The target is a Uma2 family endonuclease (restriction endonuclease fold) from Nannocystis, possibly a single domain of the protein.

Target sequence: MRPVAHGATLADLLAVADEKPYYELLDGELVRKFAPLFRHGRLQPRLAGRLIDHFGDDAAEGEPGGWWIGTEVHVELAPDVVVPDIVGWRIDHVPEPPEGFPVKIRPDWICEIVSPSNPSRDTVRKLRLYHRAGVPHYWIADPDQQTLTVLRWQPEGYLVVLTAQPPEQVRPEPFDAVEYTVAALLGVGK

Starting binder sequence: MKISPNSQFLIIPEDDEEVTEEDVKEFLKRLGIDVLDGVDIKLSTDDDIIIVNFDKSFSVKELKIR

Predicted starting complex, target first:
């Protein structure tokens, strides 16, 4: 395995792209994602599925639809490459399913799910990265703290539009056409 | 739209940019957030991110509402 301590490139990332847990390319460094604990592995597909049911490209008639939503997709936010837990593009911005490895189209929405092994330093790193890339909507889902934090991009940073906990019901942007129980979104028992 | 109490604004300065309290007030004004006399804005720094904390509810004017 090549050393990748400094000046890592997209080519370096692609060389390890089949390895799990996946690597990200962050500020010229290959950073391996943490292996998920059960809670994360359960929450990610559940949260994605609930959003896809209402907002996905194949949502039933009468539902808002309008989004391509996926999980664990490699996304280039040059010079970085990220693998968000959940990611979405508006169909009216991206009329065809986003393709490529990595996908080179900036997402309209990203959600990161906090795990106990993910230090706060990495949360700040992601916040800065997504802001620099101009990601309009960013969620931080924390099943241990039982919080959903919804952020909206501004030129100067991110506005925390909503911080919600069970038993609250919310219309979390950009998916504000549907009211969700926070407990149901986070897969927690209240 | 309403923003819940204790909401935050996470300011991410550009490299070497100094952000003052007046800068923060101008930014909030641009968002349609009026900082009334007597409303405290608490500023803190976490790893070069300026955290603006609000202890009161406020509304953010939507672009299309006008």
């Amino acid at each position: 395995m090549r050393p990748v301590a400094h000046g890592a490139t997209l080519a370096d990332l692609l060389a390890v792209a089949d390895e799990k847990p996946y690597y990200e390319l962050l500020d010229g460094e290959l950073v391996r994602k943490f292996a998920p604990l059960f809670r994360h592995g359960r929450l990610q597909p559940r949260l994605a599925g609930r959003l896809i049911d209402h907002f996905g490209d194949d949502a039933a008639e009468g539902e808002p639809g309008g989004w391509w939503i996926g999980t664990e997709v490699h996304v280039e936010l040059a010079p970085d490459v990220v693998v968000p837990d959940i990611v979405g593009w508006r169909i009216d911005h991206v009329p065809e399913p986003p393709e490529g490895f990595p996908v080179k189209i900036r997402p309209d929405w990203i959600c990161e799910i906090v795990s106990p092994s993910n230090p706060s330093r990495d949360t700040v790193r992601k916040l800065r990265l997504y802001h620099r890339a101009g990601v309009p909507h960013y969620w931080i889902a924390d099943p241990d703290q039982q919080t959903l934090t919804v952020l909206r991009w501004q030129p100067e940073g991110y506005l925390v539009v909503l911080t919600a906990q069970p038993p609250e019901q919310v219309r979390p942007e950009p998916f504000d056409a549907v009211e969700y129980t926070v407990a149901a979104l986070l897969g927690v028992g209240k | 739209m309403k923003i819940s109490p204790n909401s935050q604004f996470l300011i991410i300065p550009e490299d070497d940019e100094e952000v003052t309290e007046e800068d923060v007030k101008e930014f909030l004004k641009r968002l349609g957030i009026d900082v009334l006399d007597g409303v405290d804005i608490k500023l803190s720094t976490d790893d070069d991110i300026i955290i603006v904390n609000f202890d009161k509810s406020f509304s953010v004017k939507e672009l299309k509402i006008r």

All structures and effects described here come from computation, and none has been measured experimentally.

The first design substitutes K to L at position 61, and predicted binding is essentially unchanged. Neither side chain, in the binder's fifth strand, makes lasting contact with the target. The binder's I3 loses its contact with target L159 at no evident cost. The starting binder remains the best design so far.

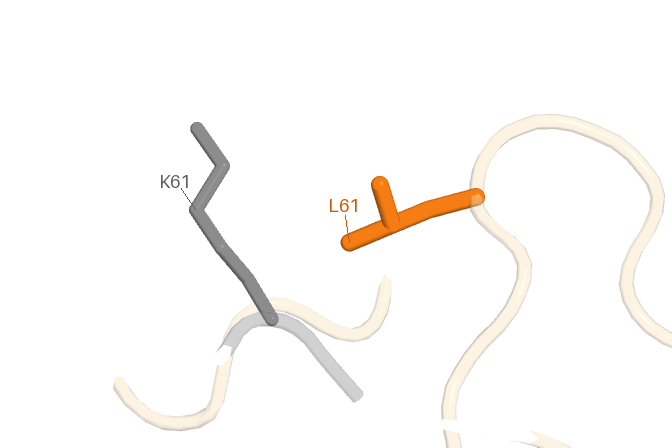
K to L at position 61, with the old binder overlaid on the new pose and the old side chain gray, the new orange; target residues, blue in these close-ups, are too distant to appear. Dashes in these pictures mark polar contacts in a single prediction; the discussion ignores those that don't recur across predictions.

Combining I to V at position 3, L to R at position 10 and D to E at position 48 is predicted to weaken binding greatly. The binder can no longer be placed reliably, so only the old contacts offer clues. Its L10, in the first strand, lies against target L127 and V160 and forms a backbone hydrogen bond with Y158. A charged arginine in that nonpolar spot is the likeliest problem, although the two conservative loop substitutions cannot be cleared.

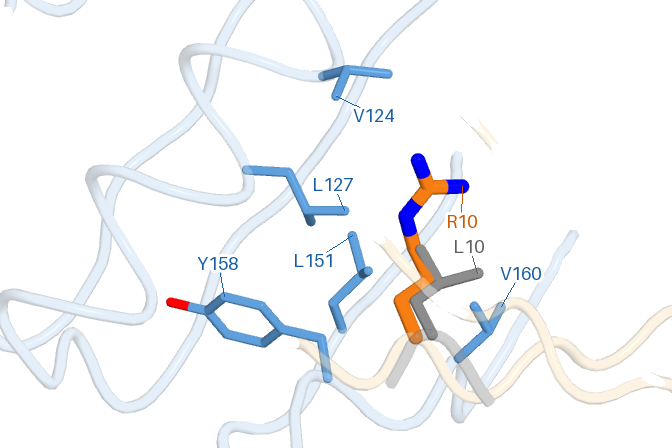
L to R at position 10, overlaid on the earlier pose, with target V124, L127, L151, Y158 and V160.

With F to M at position 9 and I to P at position 12, the modelled interface deteriorates and the pose becomes uncertain. Binder F9 ordinarily covers target Q154 and the stretch from E156 to L159. Binder I12, in the following loop, rests on L127, R128 and H131 of the target helix and hydrogen bonds to E156, backbone to backbone. Methionine lacks the broad ring and proline has no amide hydrogen to donate, so either could be responsible.

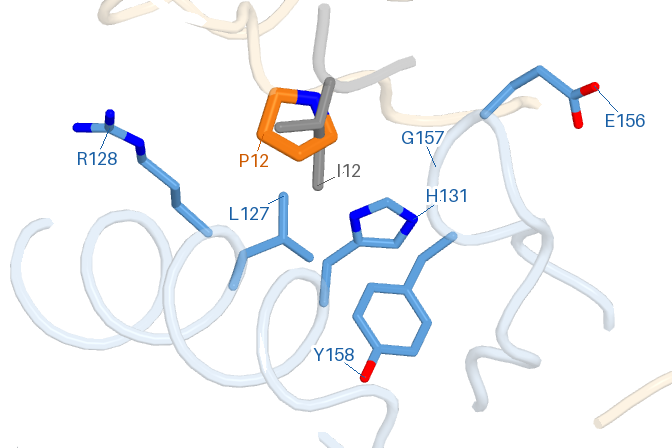
I to P at position 12, with target L127, R128, H131 and E156 to Y158.

The pairing of L to M at position 10 with P to R at position 13 is computed to be highly unfavorable. No dependable pose emerges. Methionine is nonpolar but may fit target L127 and V160 less well than leucine. Binder P13 has no persistent contact, yet replacing it could loosen the loop that presents I12.

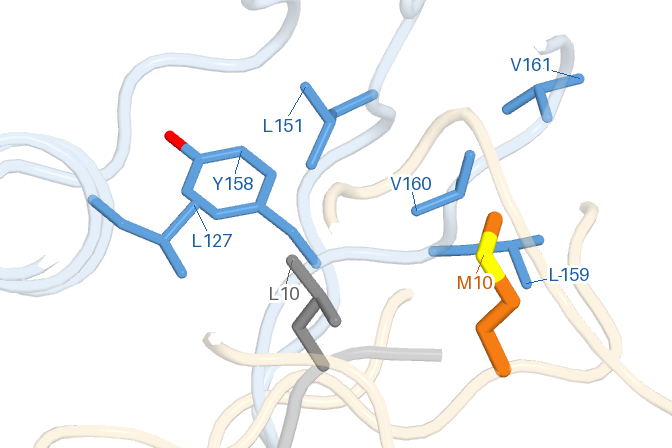
L to M at position 10, overlaid on the earlier pose, with target L127, L151 and Y158 to V161.

Next come L to V at position 10, D to L at position 46 and I to Y at position 49, and predicted binding is sharply reduced. Binder I49, in the fourth strand, normally meets target V124, L127 and R128, while D46 only grazes V124. Valine might underfill the leucine's site and tyrosine might crowd the helix, but without a trustworthy pose these remain guesses.

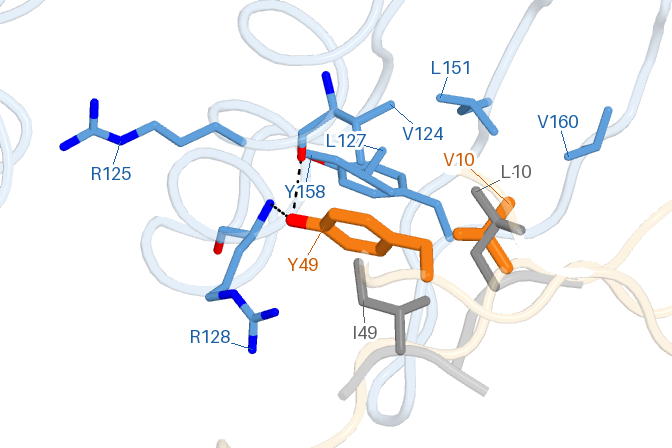
L to V at position 10 and I to Y at position 49, with nearby target residues including V124, L127, R128 and V160.

On substituting M to I at position 1 and F to I at position 27, the modelled interface improves. The binder's first residue gives up its contact with target R152. Position 27, in the binder's first helix, stays against E156 but lets go of Q154. These losses do not explain the gain, and neither substitution can take the credit alone. Both are carried forward as the best design so far.

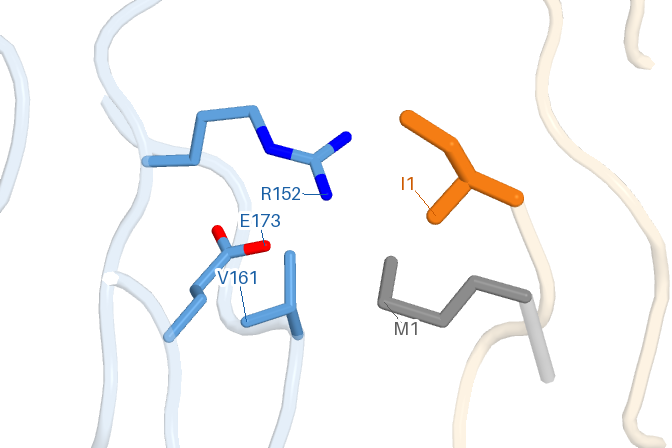
M to I at position 1, with target R152, V161 and E173.

A design with S to M at position 4 and R to L at position 30 is predicted to be very harmful. Its placement on the target is unresolved. Binder R30 forms a salt bridge from the first helix to target E156, which leucine cannot reproduce. That is a plausible cause, though methionine also adds bulk where the binder's S4 skims target V161 and L162.

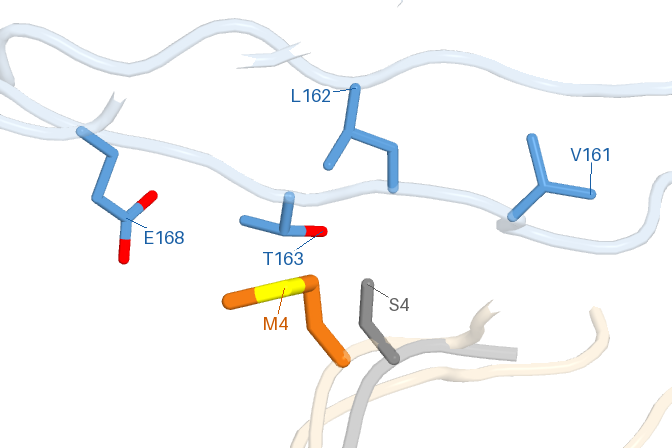
S to M at position 4, with target V161, L162, T163 and E168.

On its own, P to Y at position 13 is predicted to weaken binding. The proline only brushes target R128, whereas Y13 makes a hydrogen bond to it through the backbone. Meanwhile, binder I49 loses its contact with that arginine. The new bond apparently does not repay the lost packing, or perhaps the lost rigidity of proline.

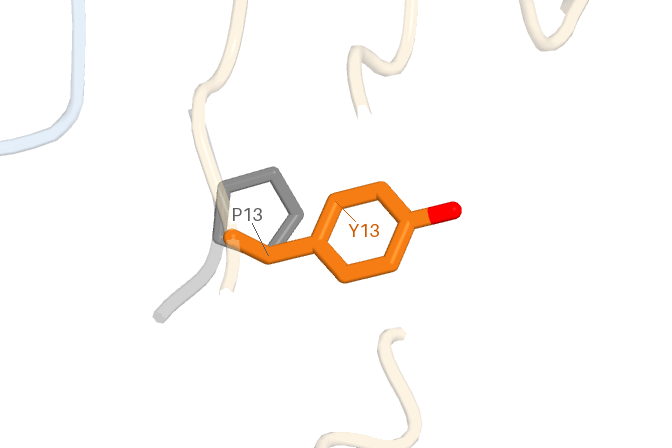
P to Y at position 13, with no target residue near enough to be drawn.

Substituting F to L at position 9 and I to H at position 11 makes the modelled interface deteriorate severely. No convincing bound arrangement is found. Both positions lie in the binder's first strand, where F9 spreads over target Q154, G157, Y158 and L159, and I11 is at the margin of E156 and G157. Leucine may cover too little surface, and histidine may stabilize the strand less well than isoleucine.

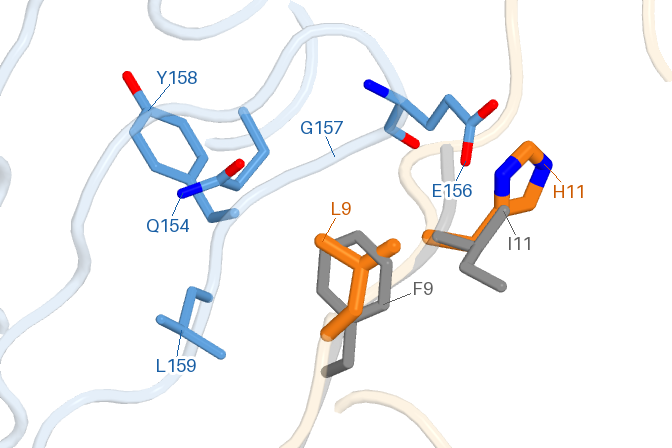
F to L at position 9 and I to H at position 11, with target Q154 and E156 to L159.

Predicted binding is improved by Q to N at position 8. This first-strand residue keeps its backbone hydrogen bond with target V160, but the shorter side chain no longer leans on the valine. Elsewhere, binder I1 reaches target T123, I3 reaches T149 and L10 reaches L151. Removing a methylene group seems to let the binder's N-terminal segment settle more closely. This becomes the best design so far.

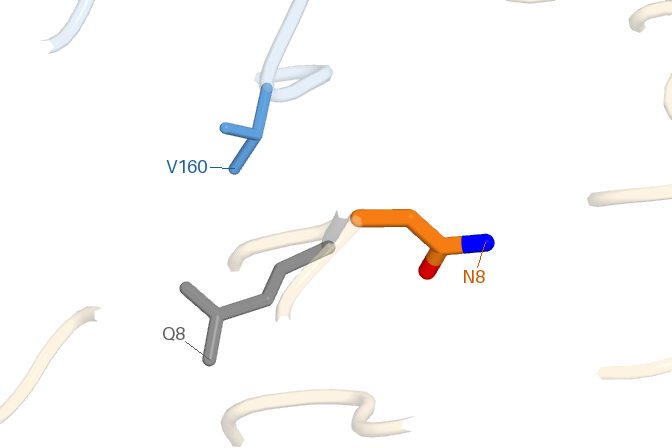
Q to N at position 8, with target V160.

Together, I to V at position 33 and D to W at position 46 are computed to be unfavorable. In the binder's second strand, V33 loses a marginal contact with target L159. In the third, W46 gains a hydrogen bond to target S120 and lies across T123, V124 and L127. Binder D15 also forms a salt bridge with target R128, but I1 leaves T123. The tryptophan may compete with I1 for the helix, so the added contacts need not be a net gain.

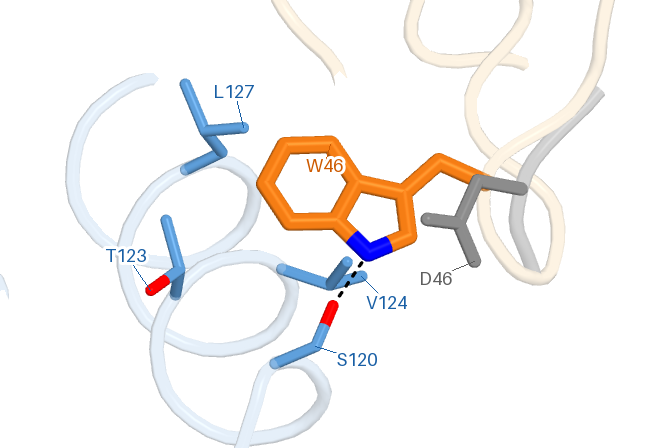
D to W at position 46, with target S120, T123, V124 and L127.

The combination of F to I at position 9, L to I at position 10 and R to L at position 66 is predicted to weaken binding markedly. Binder I10 retains the leucine's partners and its backbone bond, whereas I9 makes only glancing contact with target Y158 to V160. The binder's last residue loses a faint contact with R152, and D15 again pairs with target R128. The missing aromatic ring is the leading suspect, though it is not isolated here.

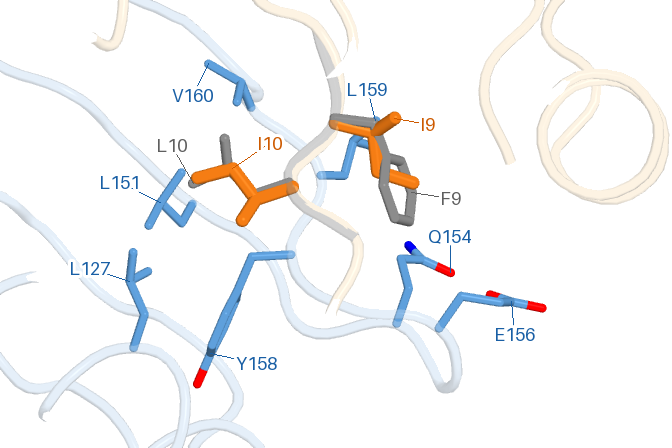
F to I at position 9 and L to I at position 10, with target L127, L151, Q154, E156 and Y158 to V160.

For R to K at position 30, D to Y at position 48 and I to W at position 49, predicted binding is greatly reduced. The pose is too uncertain to interpret. Lysine keeps the charge but may not match arginine's reach to target E156. Two large rings also arrive beside target V124 and R128, where there may be little room.

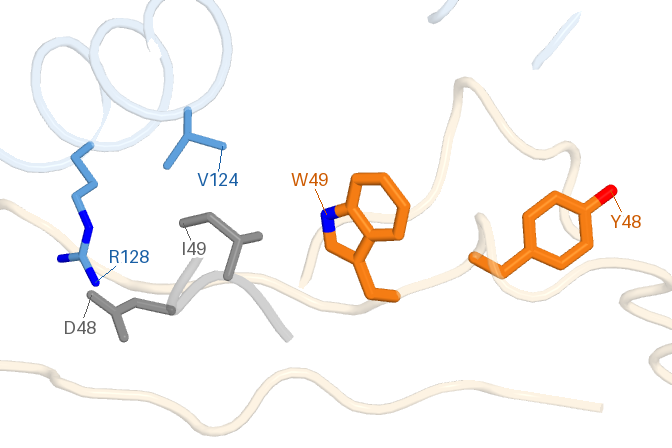
D to Y at position 48 and I to W at position 49, overlaid on the earlier pose, with target V124 and R128.

Introducing N to Q at position 8 with P to K at position 13 is predicted to be strongly harmful. The binder shifts, its Q8 leans on target V160 again, and its S7 hydrogen bonds to that residue's backbone. The contacts with target T123, T149 and L151 that arrived with N8 all disappear, supporting a preference for the shorter amide. Binder K13 finds no partner and may add to the penalty.

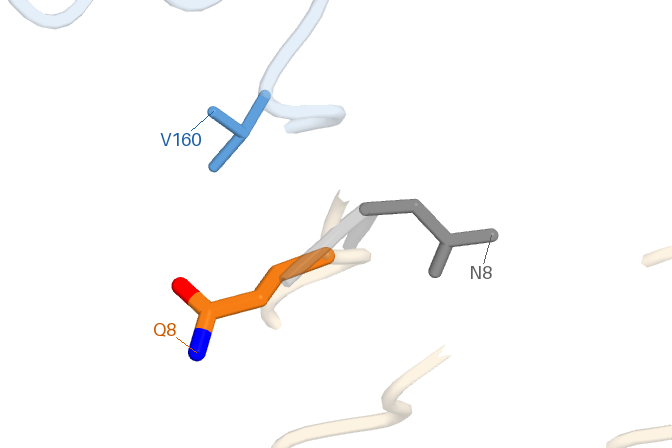
N to Q at position 8, with target V160.

With S to T at position 7, D to N at position 48 and E to K at position 62, predicted binding is improved. The binder's loop positions 7 and 48 remain at the fringe of target V160 and R128, respectively, and position 62 in the fifth strand stays clear of the target. The contacts offer no explanation, although the binder does become less negatively charged. All three substitutions are kept in the best design so far.

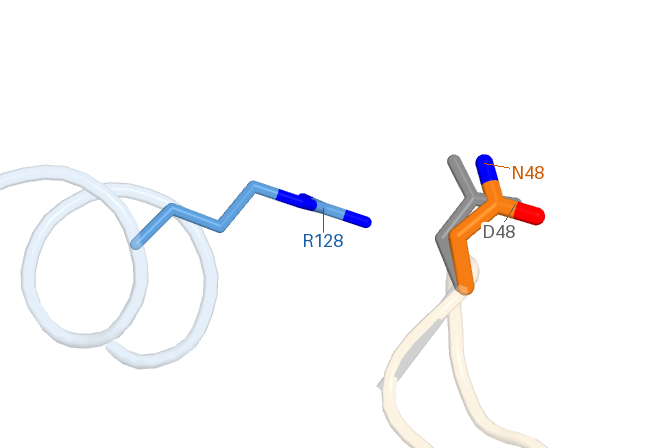
D to N at position 48, with target R128.

The single substitution I to T at position 1 is computed to be highly unfavorable. By now the binder's I1 lies against target T123 and V124, whereas threonine only just reaches S120. A new contact between binder V60 and target V161 does not compensate. In this pose, the N-terminus appears to need a larger, nonpolar side chain to hold the helix.

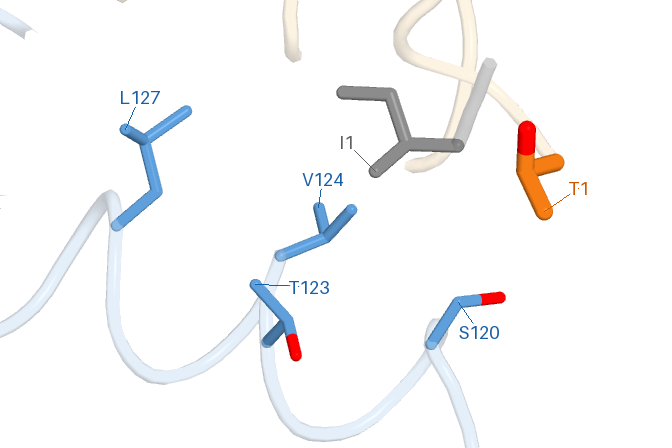
I to T at position 1, with target S120, T123, V124 and L127.

The best design overall therefore carries I1, T7, N8, I27, N48 and K62. Its modelled interface is confidently placed, and its predicted binding is much improved over the start.

Final binder sequence: IKISPNTNFLIIPEDDEEVTEEDVKEILKRLGIDVLDGVDIKLSTDDNIIIVNFDKSFSVKKLKIR

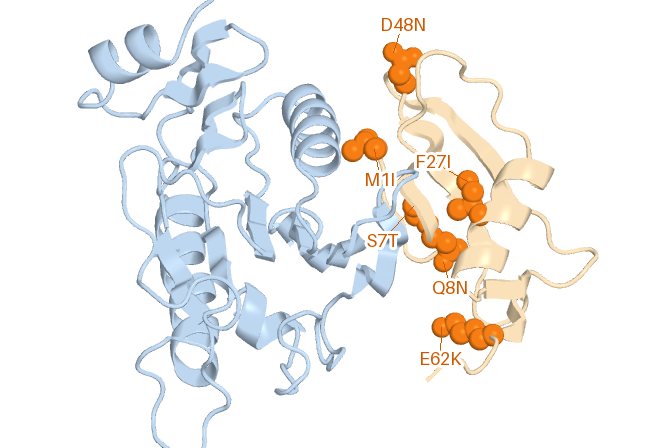
The final complex, with the target pale blue, the binder pale orange and the side chains that differ from the start as orange spheres.

Against this target, the predictions favor a binder that pairs its backbone along an exposed strand while covering the neighboring helix with nonpolar side chains. Binder positions 8, 10 and 12 supply backbone hydrogen bonds to target V160, Y158 and E156. Position 8 does better with asparagine than glutamine, position 9 appears to want an aromatic ring across Q154 to L159, and position 10 suits a leucine among L127, L151 and V160. Isoleucines at binder positions 1, 12 and 49 cover the target helix from T123 to H131, and I3 adds a contact with T149. From the binder's helix, R30 supplies a salt bridge to target E156, with I27 and L31 resting on the same loop.

The clearest things to avoid are threonine at binder position 1 and tyrosine in place of P13, each predicted to be harmful alone. Replacing F9, L10, I12 or R30, or putting large aromatics at positions 46, 48 or 49, also fares poorly in the predictions, though only ever tested alongside other substitutions. An extra hydrogen bond or salt bridge does not seem worth disturbing the existing nonpolar fit.